The target is VapC45 PIN like domain-containing protein: MIIGFDYWQVLSHYPDEISTLEAALFQDHETHFISAVGNSRRGSVTAEVLKIIPEFDPENVHEVVFKHARESPELKLAKCKELGITMFFDDRTDVVDLLNQNGVLAFRVPRKKRGQSDIDAERK

The starting nanobody, numbered sequentially rather than by an antibody scheme: DVQLVESGGGLVQPGGSLRLSCAASESTSSTNGMAWYRQGPGEQRELVAVIYKKYPPKYADSVKGRFTISRDNAKNMVYLLMSNLRPEDTAVYYCNRGRNGPWGQGTQVTVSS

Predicted starting complex, target first:
């Protein structure tokens, strides 16, 4: 299988749990991170993933850049289809619903209350 | 299909240096996340260093400033230069393309006076 994870509100807010799950899945599967980011936050996600999972392949970390936050679910779906991802973890209900409607088994991660900057990265 | 063979271990006094070598059976120039691990007696295997194509190498805190990971793509080699060795560095050292094997035999490093 090819399995994807969001970064914000997923690995970022559940680093121990998500890194353990990713490591277990990586034994027999291909794993990726996909994050939707606005232009103001471009280029930071790979470095953040490597802080938590130093062994992770940085070529398997993908940023999809949105101009408007409403684009985020479709951009993530398009990247999932490009990579052949069939299972995905995300905190956003709109992303999870869209993916499940389009042949990607998606799981919702509960959001943790954190700084406003996490919310702004997803919305822009 | 890629086979990885570790070498260069040995007995060295505290403060000494060693260079470990990881020979690959085929090119690893397109592979990110080539890494050195170590396992001491009765301990779990731990990450020592990782080398990437386009990012700075990463090191365990216990070896930062003392160890240097490098690669020679022409020879299909990954190296670990270990300096200022301490008794705590005593372990079997392994190289790997990922986190979950298969693992080779490793190369023993023993730091003792």
């Amino acid at each position: 299988m090819i399995i994807g994870f969001d970064y914000w509100q997923v690995l970022s807010h559940y680093p121990d749990e998500i890194s353990t799950l990713e490591a277990a899945l990586f034994q027999d599967h291909e794993t990726h991170f996909i994050s939707a980011v606005g232009n103001s936050r471009r280029g930071s996600v790979t470095a953040e993933v490597l802080k938590i999972i130093p062994e992770f392949d940085p070529e398997n970390v993908h940023e999809v850049v949105f101009k408007h936050a409403r684009e985020s679910p479709e951009l993530k779906l398009a990247k999932c289809k490009e990579l052949g991802i069939t299972m995905f973890f995300d905190d956003r209900t709109d992303v999870v619903d869209l993916l499940n409607q389009n042949g990607v088994l998606a799981f919702r991660v509960p959001r943790k209350k954190r700084g406003q900057s996490d919310i702004d990265a997803e919305r822009k | 299909d890629v086979q990885l063979v570790e070498s260069g271990g040995g007995l060295v006094q505290p403060g000494g240096s060693l260079r470990l070598s990881c020979a690959a059976s085929e090119s690893t120039s397109s592979t990110n996340g080539m890494a050195w691990y170590r396992q001491g007696p009765g301990e779990q295997r731990e990450l020592v260093a990782v080398i990437y194509k386009k990012y700075p190498p990463k090191y365990a805190d216990s070896v930062k400033g003392r160890f240097t990971i490098s690669r020679d793509n022409a020879k299909n080699m990954v190296y670990l230069l270990m300096s200022n060795l301490r008794p705590e560095d005593t372990a079997v050292y392994y190289c790997n393309r990922g986190r979950n094997g298969p693992w080779g035999q490793g190369t023993q490093v023993t730091v003792s006076s």

All structures and binding effects here are computed, not measured, and may be mistaken.

The first variant takes the binder's Tyr55 to His in CDR2 and Asn100 to Ser in CDR3. The starting design has no reliable pose, so neither original residue has assignable contacts. What happens to predicted binding is that it stays about level. His55 rests against the target's Pro58 and Ser100 finds no lasting partner, which apparently adds too little to matter. The starting design remains the parent, the best design so far.

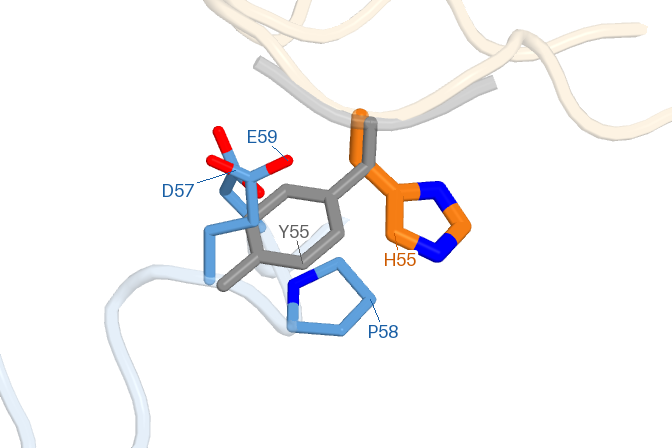
Tyr55 to His near the target's Asp57, Pro58 and Glu59, with the old side chain gray, the new one orange and target residues blue. Throughout, dashed lines are the polar contacts of just the one model drawn; the text counts only contacts that most of the models share.

Next come Tyr52 to Phe in CDR2 and Arg99 to His in CDR3, again without known starting contacts. Carrying both, the binder is predicted to bind less well than the parent. The variant has no dependable pose either, so contacts can't explain the drop, and the two mutations can't be separated.

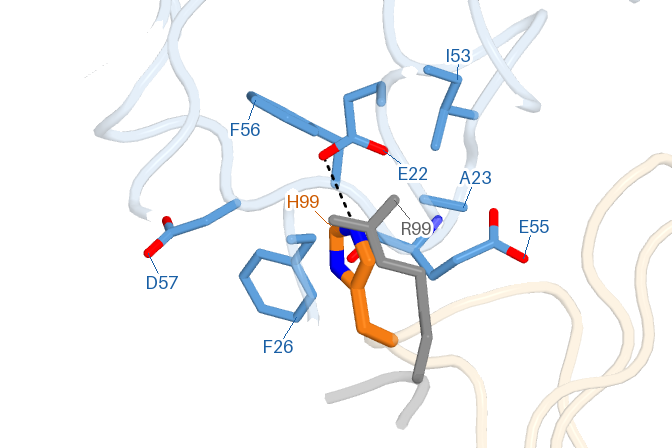
Arg99 to His near the target's Glu22, Phe26 and Glu55.

Val50 to Trp enlarges a CDR2 residue whose partners are likewise undefined. Modelled with the target, this variant seems no different as a binder. Its placement stays uncertain despite the added aromatic surface, and valine is retained.

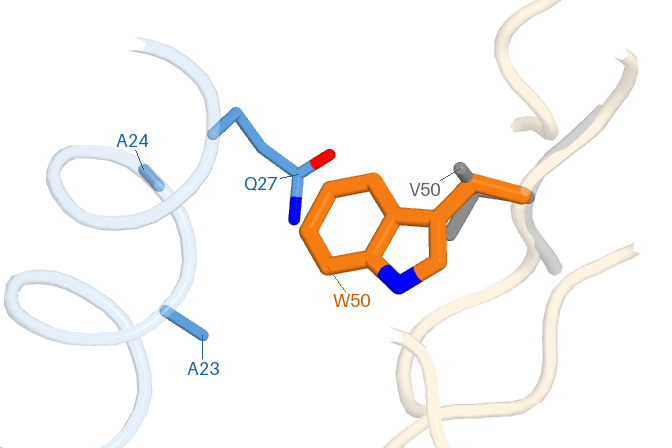
Val50 to Trp near the target's Ala23, Ala24 and Gln27.

Thr31 to Ile and Asn32 to Ser change neighboring CDR1 residues in the same unplaced parent. Together they are expected to improve binding. A defined pose appears, with Ser32 against the target's Asp57 and Ile31 making no persistent contact. The smaller serine may fit better beside that target loop, or isoleucine may shape CDR1 indirectly. Neither can be credited alone, and both go into the new parent.

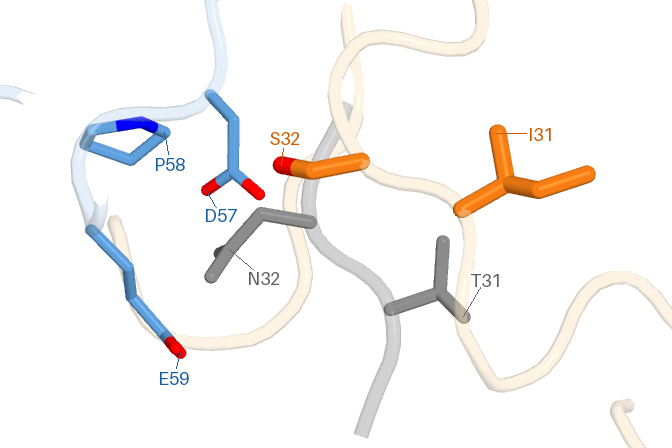
Thr31 to Ile and Asn32 to Ser near the target's Asp57, Pro58 and Glu59.

Arg99 to Tyr replaces a side chain that now forms a salt bridge with the target's Glu22 and lies against its Ala23, Phe26, Ile53, Glu55 and Phe56. Predicted binding goes down, and the pose becomes unreliable. Tyrosine offers packing surface but no positive charge to pair with the glutamate, which is a likely reason. Arginine stays.

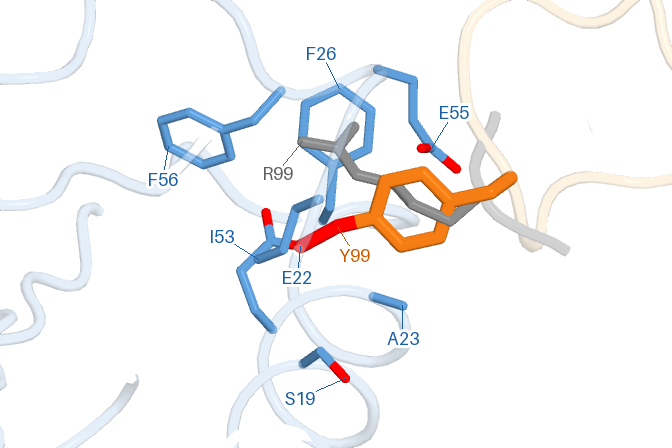
Arg99 to Tyr among the target's Glu22, Ala23, Phe26 and Phe56.

Tyr52 to Ile alters a residue that touches the target's Leu50, Pro54 and Pro58 and hydrogen bonds to the backbone of that Pro54. With isoleucine, computed binding is impaired relative to the parent. No clear pose survives, plausibly because a shorter, branched side chain supplies neither the ring's reach nor its hydroxyl.

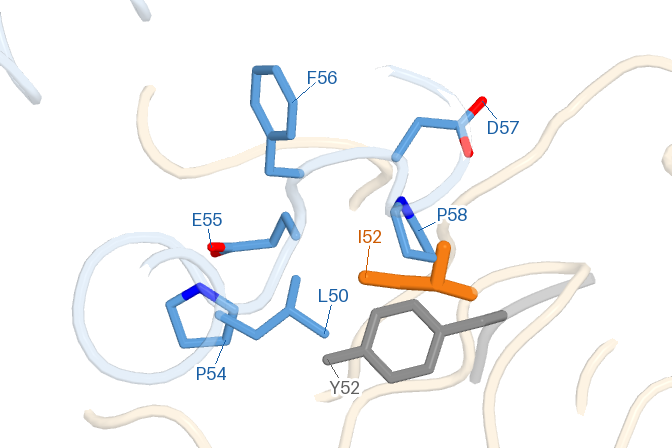
Tyr52 to Ile beside the target's Leu50, Pro54 and Pro58.

Tyr52 to Glu exchanges the same ring, with its packing and backbone hydrogen bond, for a carboxylate. The modelled variant appears to be a much weaker binder and can't be placed reliably. Glutamate probably compounds the loss of the ring by bringing negative charge to a nonpolar patch near the target's Glu55 and Asp57. The parent keeps Tyr52.

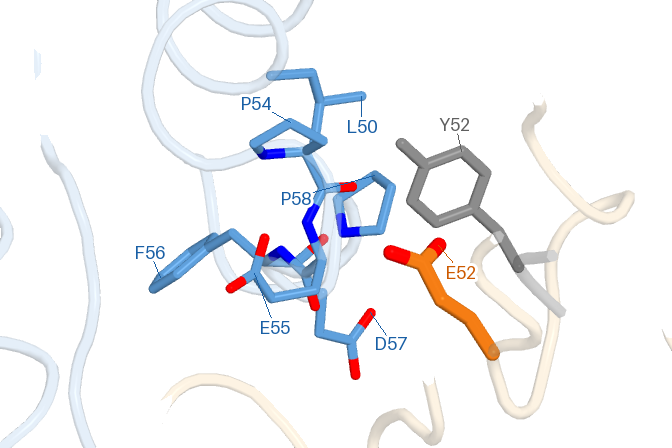
Tyr52 to Glu beside the target's Leu50, Pro54, Glu55 and Asp57.

Tyr55 to Arg changes a nearby tyrosine, which lies against the target's Thr46, Leu50 and Pro58. This mutation is expected to weaken binding sharply. The defined pose is lost, perhaps because this largely nonpolar patch offers nothing to compensate a partly buried charge, however acidic the surface is elsewhere.

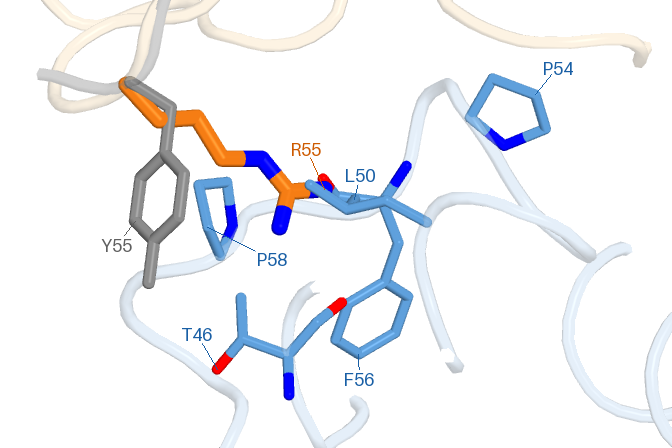
Tyr55 to Arg near the target's Thr46, Leu50 and Pro58.

Tyr55 to Thr puts a small, neutral residue at that same patch. What happens to computed binding is that it hardly moves. Thr55 keeps only the contact with the target's Pro58. Elsewhere, the binder's Tyr52 trades packing against the target's Leu50 and Pro54 for its Asp57, and the binder's Val50 leaves that Pro54 too. The interface seems able to adjust around threonine, but without a gain, Tyr55 stays.

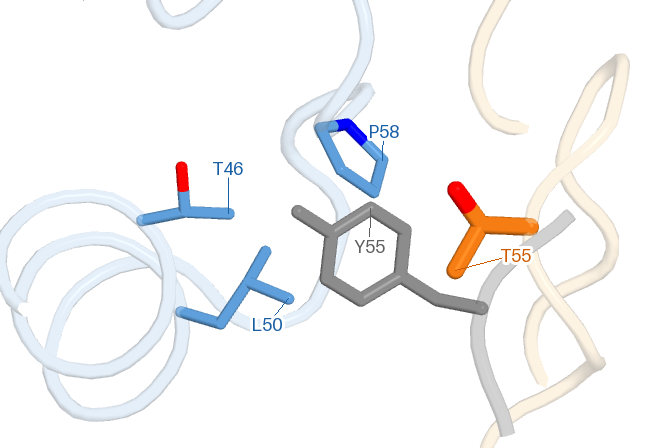
Tyr55 to Thr near the target's Thr46, Leu50 and Pro58.

Gly33 to Arg in CDR1 comes with Lys54 to Leu in CDR2. The glycine only grazes the target's Glu55, while the lysine forms a salt bridge with its Glu59. Carrying the pair, the binder is predicted to be weaker than the parent, and it has no trustworthy pose. Crowding by arginine, loss of the salt bridge, or both could be responsible.

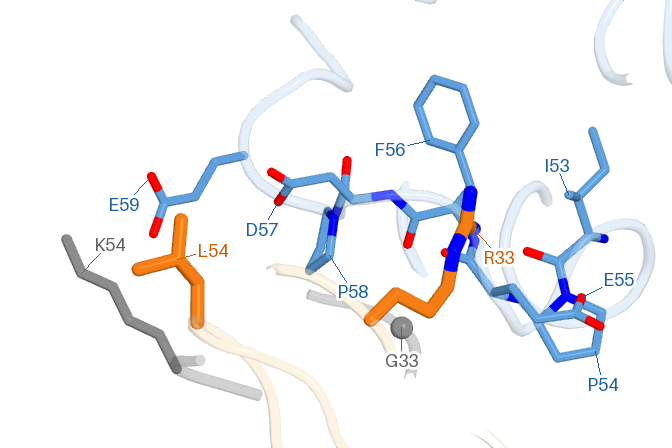
Gly33 to Arg and Lys54 to Leu along the target loop from Ile53 to Glu59.

Ser32 to His puts a ring where serine meets the target's Asp57. In the modelled complex, the variant looks like a weaker binder. Its placement becomes uncertain, which suggests that there is little room here for a larger side chain. Serine stays.

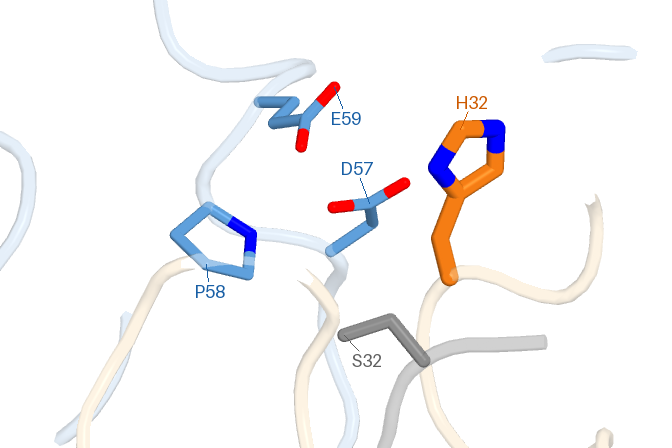
Ser32 to His near the target's Asp57, Pro58 and Glu59.

Gly33 to Leu adds a nonpolar side chain where the parent just brushes the target's Glu55. It is expected to strengthen binding. Leu33 reaches the target's Phe26 and the pose shifts: the binder's Leu47 and Val50 now meet the target's Glu55, whose backbone accepts a hydrogen bond from the binder's Tyr52. In exchange, the binder's Tyr37 loses its hydrogen bond to that glutamate, and its Ser32 and Val50 leave the target's Asp57 and Pro54, respectively. Leucine probably fills space that glycine leaves empty, and this variant becomes the parent.

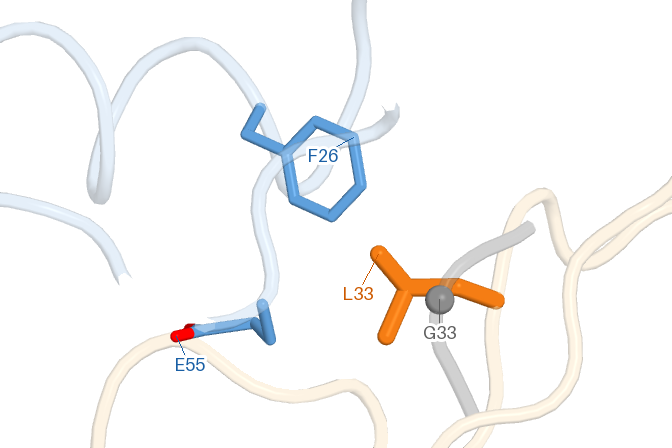
Gly33 to Leu beside the target's Phe26 and Glu55.

Lys58 to Ile replaces a CDR2 residue that hydrogen bonds to the backbone of the target's Pro54. Predicted binding goes up. Ile58 settles against the target's Leu50 and Pro54, where nonpolar packing seems worth more than a flexible lysine's hydrogen bond.

The pose moves again. The binder's Ser32 hydrogen bonds to the target's Asp57 and touches its Glu59, while the binder's Leu33 leaves the target's Phe26 for that Asp57. The binder's Val50 and Tyr52 give up their recent links to the target's Glu55. Ile58 is carried forward.

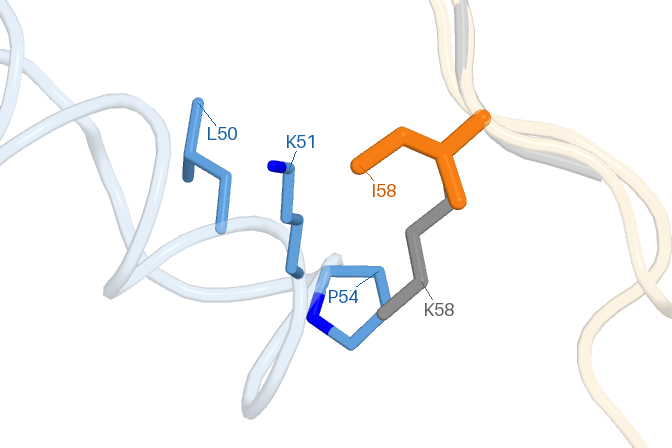
Lys58 to Ile beside the target's Leu50, Lys51 and Pro54.

Tyr55 to Val shortens a residue that still spans the target's Thr46, Leu50 and Pro58. With valine, the binder falls behind the parent in computed binding. Val55 reaches only that Leu50, and the binder's Leu33 loses the target's Glu55 and Asp57. Size alone is an incomplete explanation, since threonine is tolerated in an earlier parent; the shifted pose may depend more on the ring.

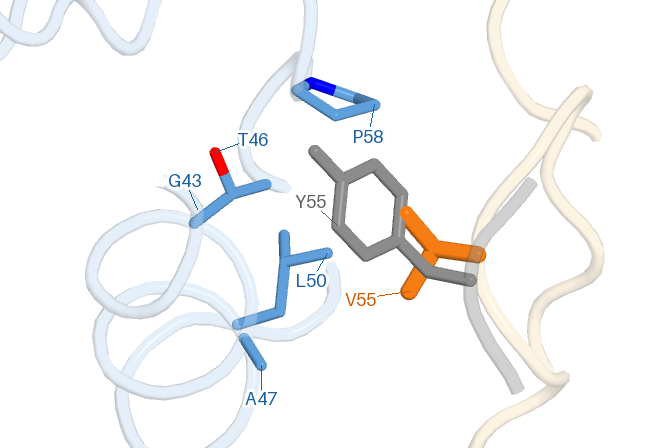
Tyr55 to Val near the target's Thr46, Leu50 and Pro58.

Asn100 to Gln lengthens a CDR3 amide that leans on the target's Phe26. As modelled, the variant seems to bind about as well as the parent. Glutamine makes the same contact, so the extra methylene apparently adds little, and asparagine stays.

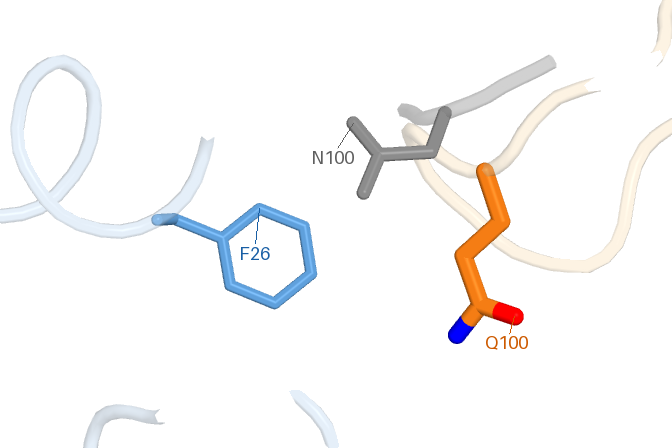
Asn100 to Gln beside the target's Phe26.

Leu33 to Arg is paired with Arg99 to Val. The leucine touches the target's Glu55 and Asp57, and the original arginine forms a salt bridge with the target's Glu22 while contacting its Phe26 and Glu55. These mutations are expected to weaken binding greatly, and no credible pose remains. Losing both the salt bridge and the leucine's fit is a plausible cause, though each mutation's share is unknown.

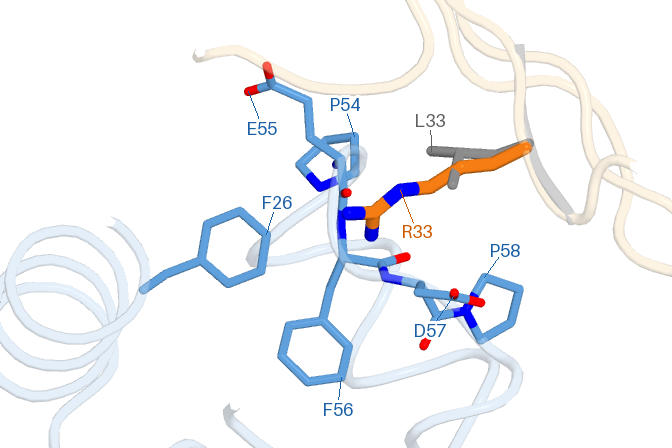
Leu33 to Arg near the target's Phe26, Glu55 and Asp57.

Met34 to Ile changes a CDR1 residue with no consistent target contact. Predicted binding essentially stays put. Isoleucine doesn't engage the target either, as one might expect of a conservative swap outside the interface, and it isn't adopted.

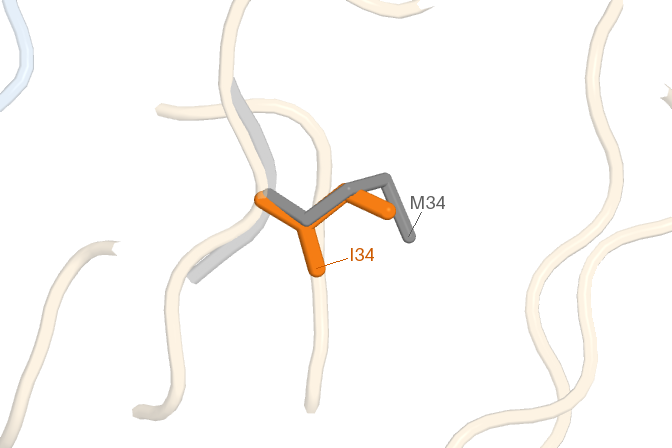
Met34 to Ile, with no target residue close enough to draw.

Lys54 to Asp reverses the charge of a residue that no longer has a steady target partner in this parent. Carrying it, the binder is about unchanged in predicted binding. Aspartate also makes no lasting contact, so charge here seems to matter little in the shifted pose. The parent is retained.

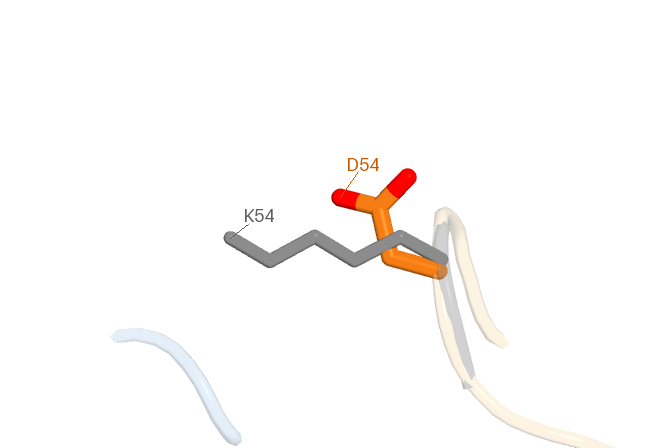
Lys54 to Asp, with no target residue near enough to show.

The best design overall carries Thr31 to Ile, Asn32 to Ser, Gly33 to Leu and Lys58 to Ile. It is predicted to bind far better than the start, with moderate confidence in the modelled interface.

Its sequence is: DVQLVESGGGLVQPGGSLRLSCAASESTSSISLMAWYRQGPGEQRELVAVIYKKYPPIYADSVKGRFTISRDNAKNMVYLLMSNLRPEDTAVYYCNRGRNGPWGQGTQVTVSS

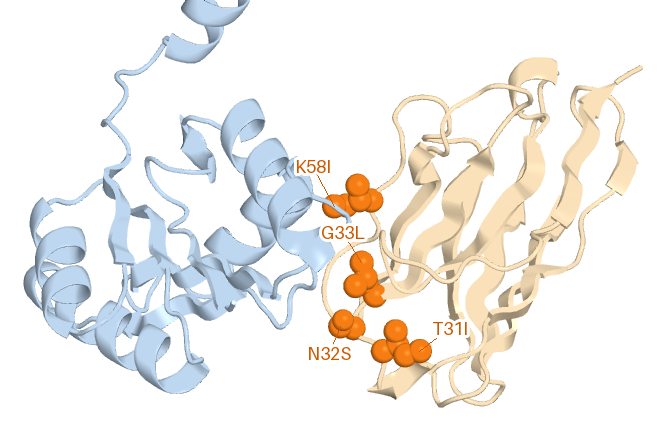
The final complex, with the target pale blue, the binder pale orange and side chains that differ from the start as orange spheres.

The predictions favor a binder that covers the target's Leu50, Pro54 and Pro58 with aromatic and aliphatic side chains. On the binder, that means Tyr52 with its backbone hydrogen bond, Tyr55 and Ile58, supported by Leu47 and Val50. Along the target's acidic Glu55, Asp57 and Glu59, they favor a small polar residue at binder position 32 and leucine at 33, with the binder's Tyr37 adding a hydrogen bond and its Lys53 a salt bridge. Binder position 99 does best as arginine, pairing with the target's Glu22 beside its Phe26, while positions 34, 54 and 100 tolerate the single swaps tried.

They disfavor charged replacements for the binder's Tyr52 or Tyr55, trading those rings for branched aliphatics, bulk at 32 and removal of Arg99. Arginine at 33 is also suspect, although it appears only alongside other mutations.